Mutational analysis of an antibody Fv designed against tRNA-specific adenosine deaminase

The target is tRNA-specific adenosine deaminase from Hyphomicrobiales, an enzyme that converts adenosine to inosine in tRNA. The site is largely helical and draws on both ends of the chain, with a neighbouring strand and loops.

Target sequence: MELAMEEAIKAQGAGEVPIGALVVHKDGEVISRAYNLTKTTYDPSAHAEINALRIATSKIENNILKDYDLYVTLEPCLMCTVAITNARIRRLYFGAYANQQNEFTSSESARYLSSQECNHRPDIYGGILEIQNRELIKSFFQSKREG

Starting design: VH: EVQLVQSGPELKKPGASVKVSCKASGYTFTLFPINWVRQAPGQGLEWMGWIIIILDKPTYADDFKGRFVFSLDTSVSTAYLQISSLKAEDTAVYYCERRNWDSNWGQGTLVTVSS VL: DIQVTQSPSSLSASVGDRVTITCITSTDTLGVLNWYQQKPGKVPKLLISGARNLQPGVPSRFSGSGSGTDFTLTISSLQPEDVATYYCLQFFELPFTFGQGTKVEIK

A model of the two together, with the target as the first chain:
């Protein structure tokens, strides 16, 4: 998780929502590192998770990441959750929860993962360095206007 | 308002050490890294590295690995740059910087190393 | 490491001239590049973030453009107060790197 936070801080420096992600082989090798670039690239899908998945699949020349875990500093949105399942990610680790209730089970992502549309479900672990990750996200919204 | 206030100018002999301070105010110190930037007289800006305060983790550019050490005292919202075994080539203005959607610079600290 | 090559190293222009400064990076930086102004005897000041976003309070005669590896800072009508050294910084990947700087003078 600390390496994902380093990526989030790169996003912060770029004026992006400070979200970072890693794809890590089950043996511990970090295959990709990425951060949020939606404003910088004019691409609303350029989330940290999506960027990390793209780099990882390109490196191994395979669209399937079944032996890989994804770390992300913020609970993934529905778009990223679907992408994570499409890539067959083994385990999802996330930092801050998307809501103040700190519960993943009531999210749109959780509903998708329980649905018949979902054909792959990673093991999911949330709340890792949650306070630090949440404070980093809040710092972005406390920053004044982007120019 | 965000402010970075650096310690005053230093005059040192070769072989000595110096410790430059950068005191931050007007924001939550732990949430933003501090960058260190060097500018030798008449020369351009050089990124020396940064310290991620939340992780207490410095990263140095290659030319600054060794004699240059970044450190923190979070109780007083202060970052430090220590330079050991000073050389004449270390004569420069040293800046601290906090970067976000904006960029806040300290006023700079002139370190002069003369034999 | 990402190399950043800035050109020209210096230029001299008349008041009202269009001035163009270029940064070329060795690798695609996805637009994660800033432009700074440093007036003589002053601390650096951020002018343009993310290649093209003009900072509050910066005159509209300044603009940034470019993508991939080629980035341009333009001053549409040079003014006497624009005498400074201009730097680009890539901060897409560590270590971050400044361009060498471009000194702008009035003649």
């Amino acid at each position: 998780m600390e390496l994902a936070m380093e990526e989030a801080i790169k996003a912060q420096g770029a004026g992006e929502v400070p979200i970072g992600a890693l794809v890590v082989h089950k043996d511990g090798e970090v295959i990709s590192r990425a951060y949020n670039l939606t404003k910088t690239t004019y691409d609303p899908s350029a989330h940290a998770e999506i960027n990390a998945l793209r780099i990882a699949t390109s490196k191994i020349e395979n669209n399937i990441l079944k032996d890989y875990d994804l770390y992300v500093t913020l609970e993934p949105c529905l778009m990223c959750t679907v992408a994570i399942t499409n890539a067959r990610i083994r385990r999802l680790y996330f930092g801050a929860y998307a809501n103040q209730q700190n519960e993943f089970t009531s999210s749109e992502s959780a509903r998708y993962l329980s649905s018949q549309e979902c054909n792959h479900r990673p093991d999911i672990y949330g709340g890792i360095l949650e306070i630090q990750n949440r404070e980093l996200i809040k710092s972005f919204f406390q920053s004044k206007r982007e120019g | 308002e965000v402010q970075l206030v650096q310690s005053g100018p230093e005059l040192k002999k070769p072989g000595a050490s110096v410790k430059v301070s950068c005191k931050a105010s007007g924001y939550t110190f732990t949430l933003f890294p501090i960058n260190w930037v060097r500018q030798a007289p008449g020369q351009g800006l050089e990124w020396m590295g940064w310290i991620i305060i939340i992780l207490d983790k410095p990263t140095y550019a290659d030319d600054f690995k060794g004699r240059f050490v970044f450190s923190l005292d979070t109780s007083v919202s202060t970052a430090y740059l220590q330079i050991s075994s000073l050389k004449a080539e270390d004569t420069a203005v040293y800046y601290c910087e906090r970067r976000n959607w904006d960029s806040n610079w300290g006023q700079g600290t002139l370190v002069t190393v003369s034999s | 490491d990402i190399q950043v090559t800035q050109s020209p190293s210096s230029l001299s222009a008349s008041v009202g001239d269009r001035v163009t400064i270029t940064c070329i990076t060795s690798t695609d930086t996805l637009g994660v590049l800033n432009w700074y102004q440093q007036k003589p005897g002053k601390v650096p000041k951020l002018l343009i973030s993310g290649a093209r976003n003009l900072q509050p309070g910066v005159p509209s005669r300044f603009s940034g453009s470019g993508s991939g590896t080629d980035f341009t800072l333009t001053i549409s009508s040079l003014q006497p107060e624009d005498v400074a050294t201009y730097y680009c910084l890539q901060f897409f990947e560590l270590p971050f790197t400044f361009g060498q700087g471009t000194k702008v003078e009035i003649k």

Numbering runs sequentially along each chain and follows no antibody scheme. However plausible they seem, all structures and binding effects here are computed, not measured.

1. Heavy-chain L31F with light-chain L54Q leaves computed binding about level with the starting design. In CDR-H1, phenylalanine keeps the backbone hydrogen bond to target Q12 and the packing against S139, but trades E135 for K138 and Q142. Light-chain position 54 makes no lasting contact in either form. The starting design remains the running best.

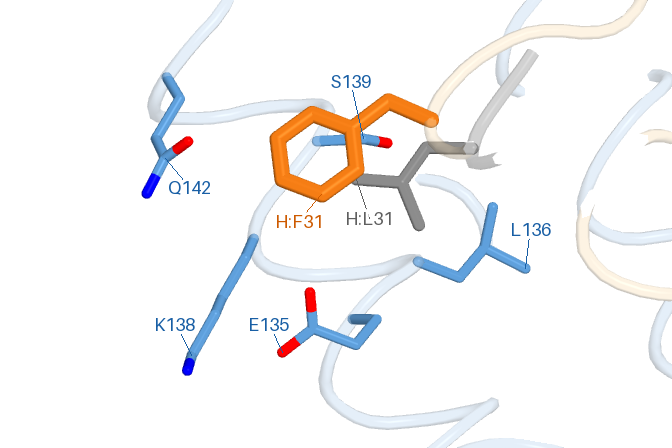
Heavy-chain L31F near target E135, K138, S139 and Q142, with the old side chain gray, the new one orange and target residues blue. Only one of the repeated predictions is pictured each time, with dashes for its possible hydrogen bonds; the text follows the consensus of the predictions, so the two can differ.

2. With heavy-chain L31H and light-chain L54Q, computed binding again holds steady, and neither mutation is kept. Histidine hydrogen-bonds to target E135 and Q142 while preserving the backbone bond to Q12. That bond needs no particular side chain, which may explain why both replacements are tolerated.

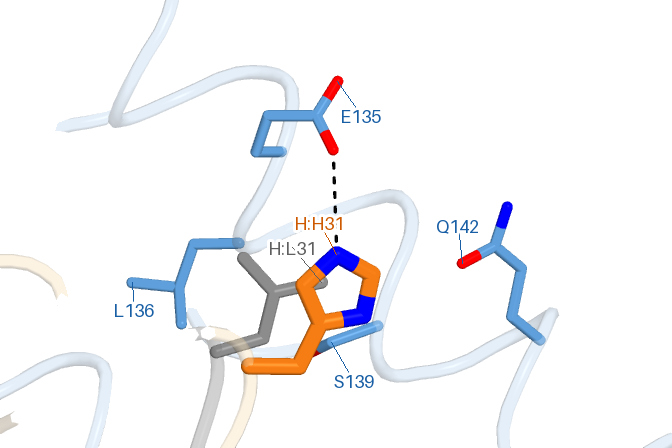
Heavy-chain L31H beside target E135, S139 and Q142.

3. Heavy-chain P33M, L55Y and K57H send computed binding sharply down. The original proline rests on target I9, the leucine covers E2 and M5, and the lysine forms a salt bridge with E6. Added bulk and lost charge along this helix could both matter, but the variant has no reliable placement to inspect.

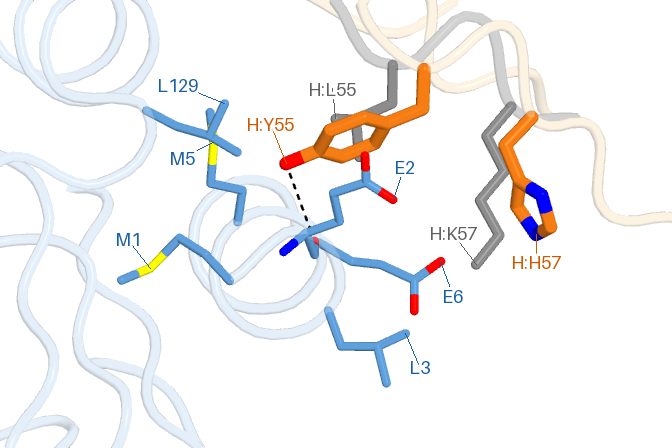
Heavy-chain L55Y and K57H near target E2, M5 and E6.

4. Under heavy-chain L31N and F32L with light-chain R52T, computed binding goes far down. The phenylalanine originally lies against target Q12 and S139, while the arginine hydrogen-bonds to Y42 and the T40 backbone. Smaller side chains may lose these contacts, although the new arrangement is too uncertain to tell.

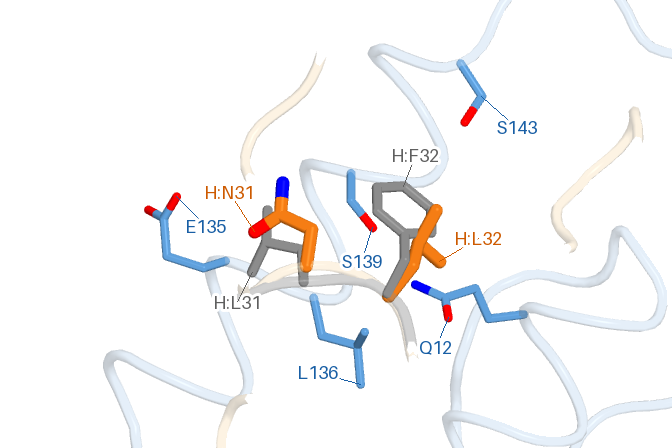
Heavy-chain L31N and F32L, laid onto the earlier design's pose, near target Q12, E135 and S139.

5. Heavy-chain F32E and L55S with light-chain V32H also take computed binding steeply down. Hydrophobic side chains that met target Q12, S139, E2 and M5 become polar, and histidine replaces a valine that grazed A14 and Y35. No dependable complex emerges, so lost packing is only a possible cause.

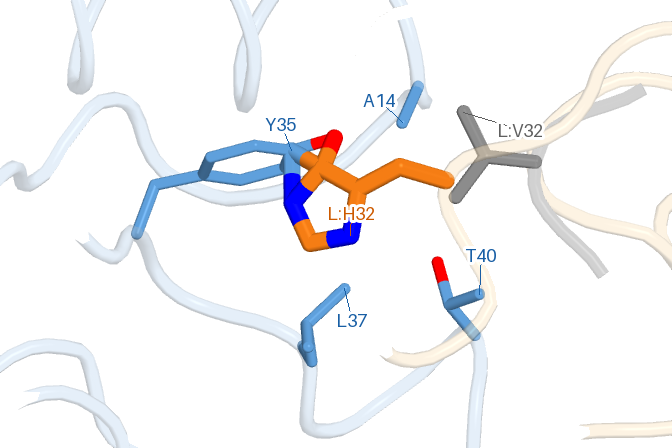
Light-chain V32H among target A14, Y35, L37 and T40.

6. This step pairs heavy-chain I52Y with light-chain L30T, and computed binding drops by a wide margin. The isoleucine sits against target E6 and I9, whereas the leucine only brushes L37, T40 and T41. Tyrosine may crowd the helix, but the variant cannot be placed with confidence.

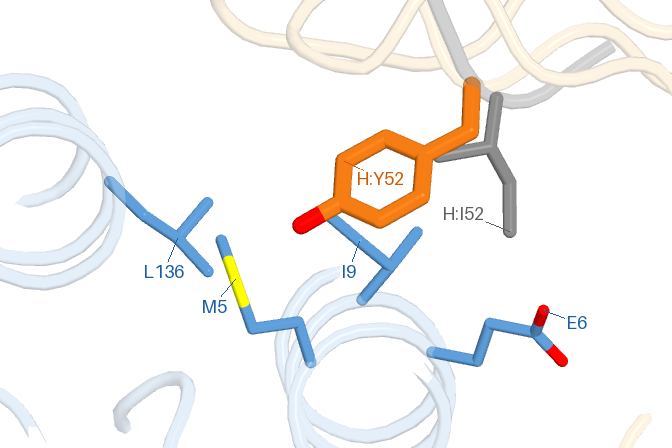
Heavy-chain I52Y beside target M5, E6 and I9.

7. With heavy-chain P33A and light-chain E93D, computed binding goes up. The CDR-L3 aspartate forms a salt bridge with target K10, where glutamate had no stable partner. Alanine touches target I9 more lightly than proline did, and heavy-chain I52 loses its packing there, but heavy-chain I54 and R99 gain packing on target M5 and G13, respectively. Either the charge pair or this resettling could be responsible. Both mutations enter the running best.

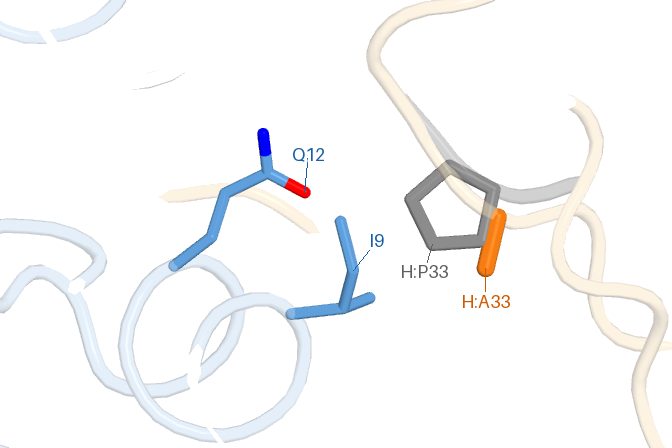
Heavy-chain P33A next to target I9 and Q12.

8. Heavy-chain K57N and light-chain F92Y make little difference to computed binding and are set aside. Tyrosine reproduces phenylalanine's packing and backbone hydrogen bond with target Y35. Asparagine gives up the salt bridge to target E6, suggesting that this pair is dispensable here.

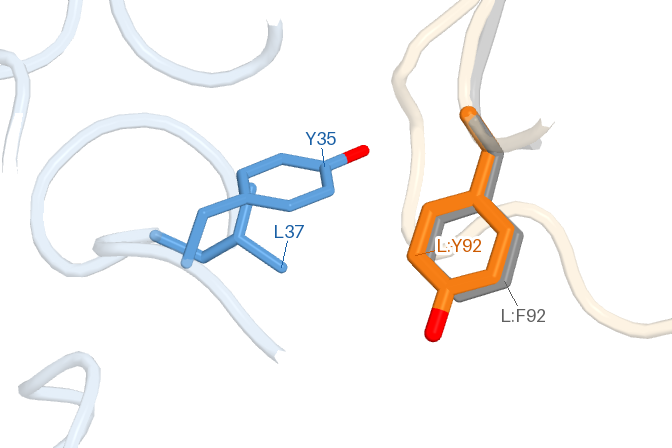
Light-chain F92Y beside target Y35 and L37.

9. Heavy-chain L31S and N100E with light-chain L30F bring computed binding down. Serine replaces leucine's packing on target E135 and S139 with a hydrogen bond to S139. The glutamate engages target Q12 and S143, and light-chain position 30 shifts from target L37 to T41. These contacts may not repay the lost packing, including that of heavy-chain R99 on target G13.

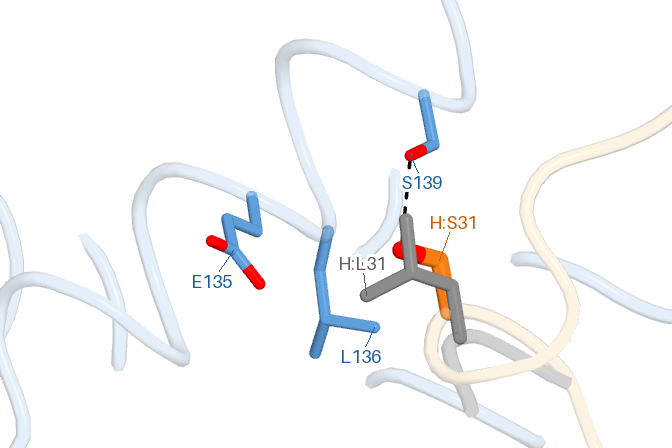
Heavy-chain L31S near target E135, L136 and S139.

10. After heavy-chain A33E and light-chain R52L, computed binding is down severely. Glutamate puts a charge where alanine lay close to hydrophobic target I9, and leucine cannot supply arginine's hydrogen bond to target Y42. Without a trustworthy pose, both explanations remain conjecture.

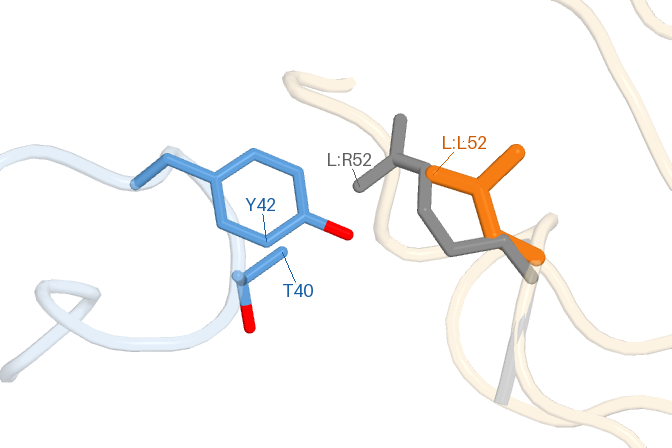
Light-chain R52L next to target T40 and Y42.

11. Heavy-chain L31Q with light-chain D93W drives computed binding far down. Tryptophan cannot keep the salt bridge to target K10, and glutamine replaces the leucine lying against E135 and S139. The starting design docks without that bridge, yet this variant finds no convincing position, so tryptophan's bulk or the loss of leucine probably contributes.

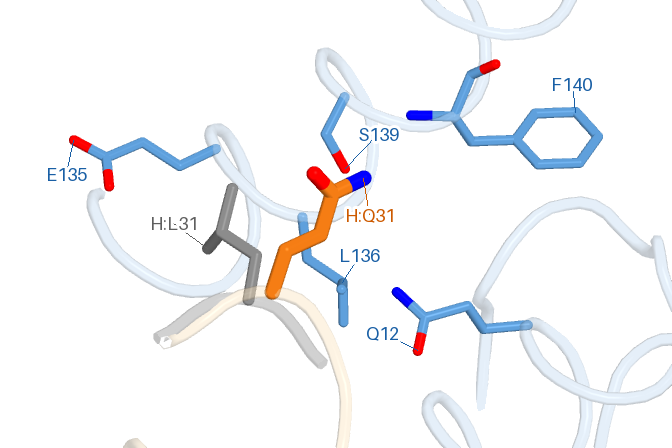
Heavy-chain L31Q, laid onto the earlier design's pose, near target Q12, E135 and S139.

12. Heavy-chain F32T and A33H lower computed binding. Histidine packs against target I9 and hydrogen-bonds to Q12, and further packing appears elsewhere, but threonine scarcely reaches Q12. Losing the aromatic ring may outweigh the gains, consistent with steps 4 and 5.

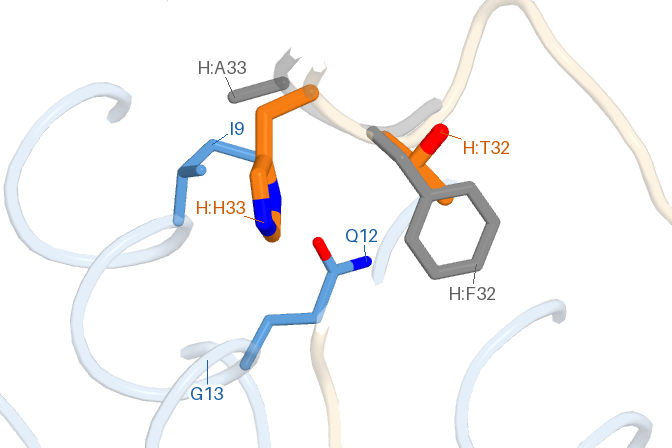
Heavy-chain A33H and F32T beside target I9, Q12 and G13.

13. Heavy-chain D102K and light-chain F96Y move computed binding up and join the running best. Neither original residue has a persistent target contact. The CDR-H3 lysine now hydrogen-bonds to the backbone of target E146, where a positive charge plausibly suits the acidic neighbour, while tyrosine just reaches K10. Heavy-chain F32, W50 and I52 also gain packing on target S139, K10 and I9, respectively.

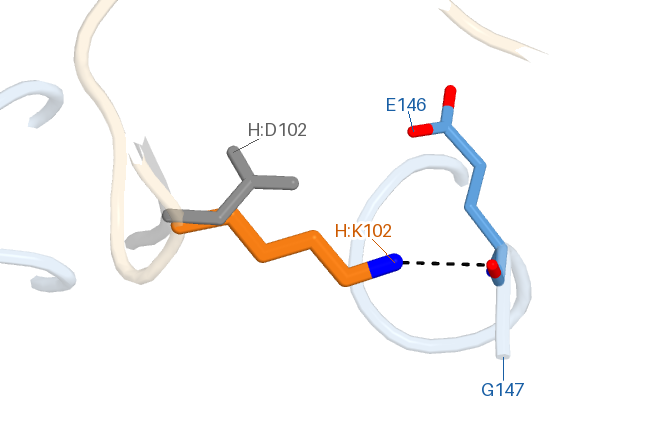
Heavy-chain D102K near target E146 and G147.

14. With heavy-chain W101E and light-chain L30G and F91N, computed binding goes up, and all three are kept. Asparagine exchanges packing on target G13 and A14 for a hydrogen bond to the G13 backbone, while light-chain V32 settles onto A14. Glutamate forfeits tryptophan's packing on target S143 and K144, and glycine, like the leucine before it, makes only glancing contact. The new hydrogen bond may help, but the contacts do not fully explain the gain.

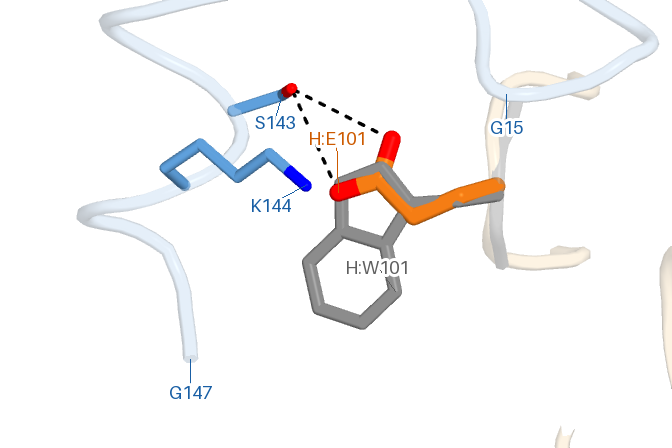
Heavy-chain W101E among target G15, S143, K144 and G147.

The design from step 14 is the best overall, with computed binding far above the start and a moderately confident predicted interface. It carries heavy-chain P33A, W101E and D102K, and light-chain L30G, F91N, E93D and F96Y.

Final design: VH: EVQLVQSGPELKKPGASVKVSCKASGYTFTLFAINWVRQAPGQGLEWMGWIIIILDKPTYADDFKGRFVFSLDTSVSTAYLQISSLKAEDTAVYYCERRNEKSNWGQGTLVTVSS VL: DIQVTQSPSSLSASVGDRVTITCITSTDTGGVLNWYQQKPGKVPKLLISGARNLQPGVPSRFSGSGSGTDFTLTISSLQPEDVATYYCLQNFDLPYTFGQGTKVEIK

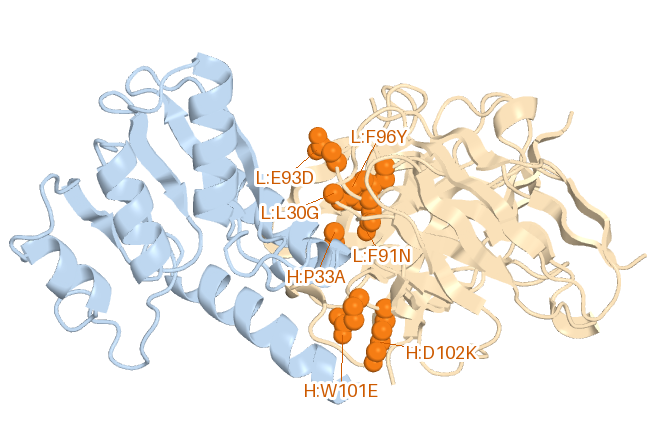
The whole final complex, with the target pale blue, the binder pale orange and side chains that differ from the start as orange spheres.

The predictions favor hydrophobic cover along the target's first helix, with heavy-chain W50, I52 and L55 against target M5, E6, I9 and K10. They also favor an aromatic ring at heavy-chain 32 beside target Q12 and S139, and leucine, phenylalanine or histidine at heavy-chain 31. Either phenylalanine or tyrosine serves at light-chain 92 against target Y35, and light-chain R52 lies on target Y42.

Polar contacts complete the modelled interface. Light-chain D93 offers a short acidic partner to target K10, and light-chain N91 and heavy-chain R99 hydrogen-bond to the target G13 backbone. Positive charge appears welcome near target E146, although in the final model its charged partner is heavy-chain R98 rather than K102.

The predictions disfavor variants that remove the ring at heavy-chain 32, put larger residues at heavy-chain 33 or 52, replace light-chain R52, or place tryptophan at light-chain 93. Because every step combines mutations, each of these single-position preferences remains an inference.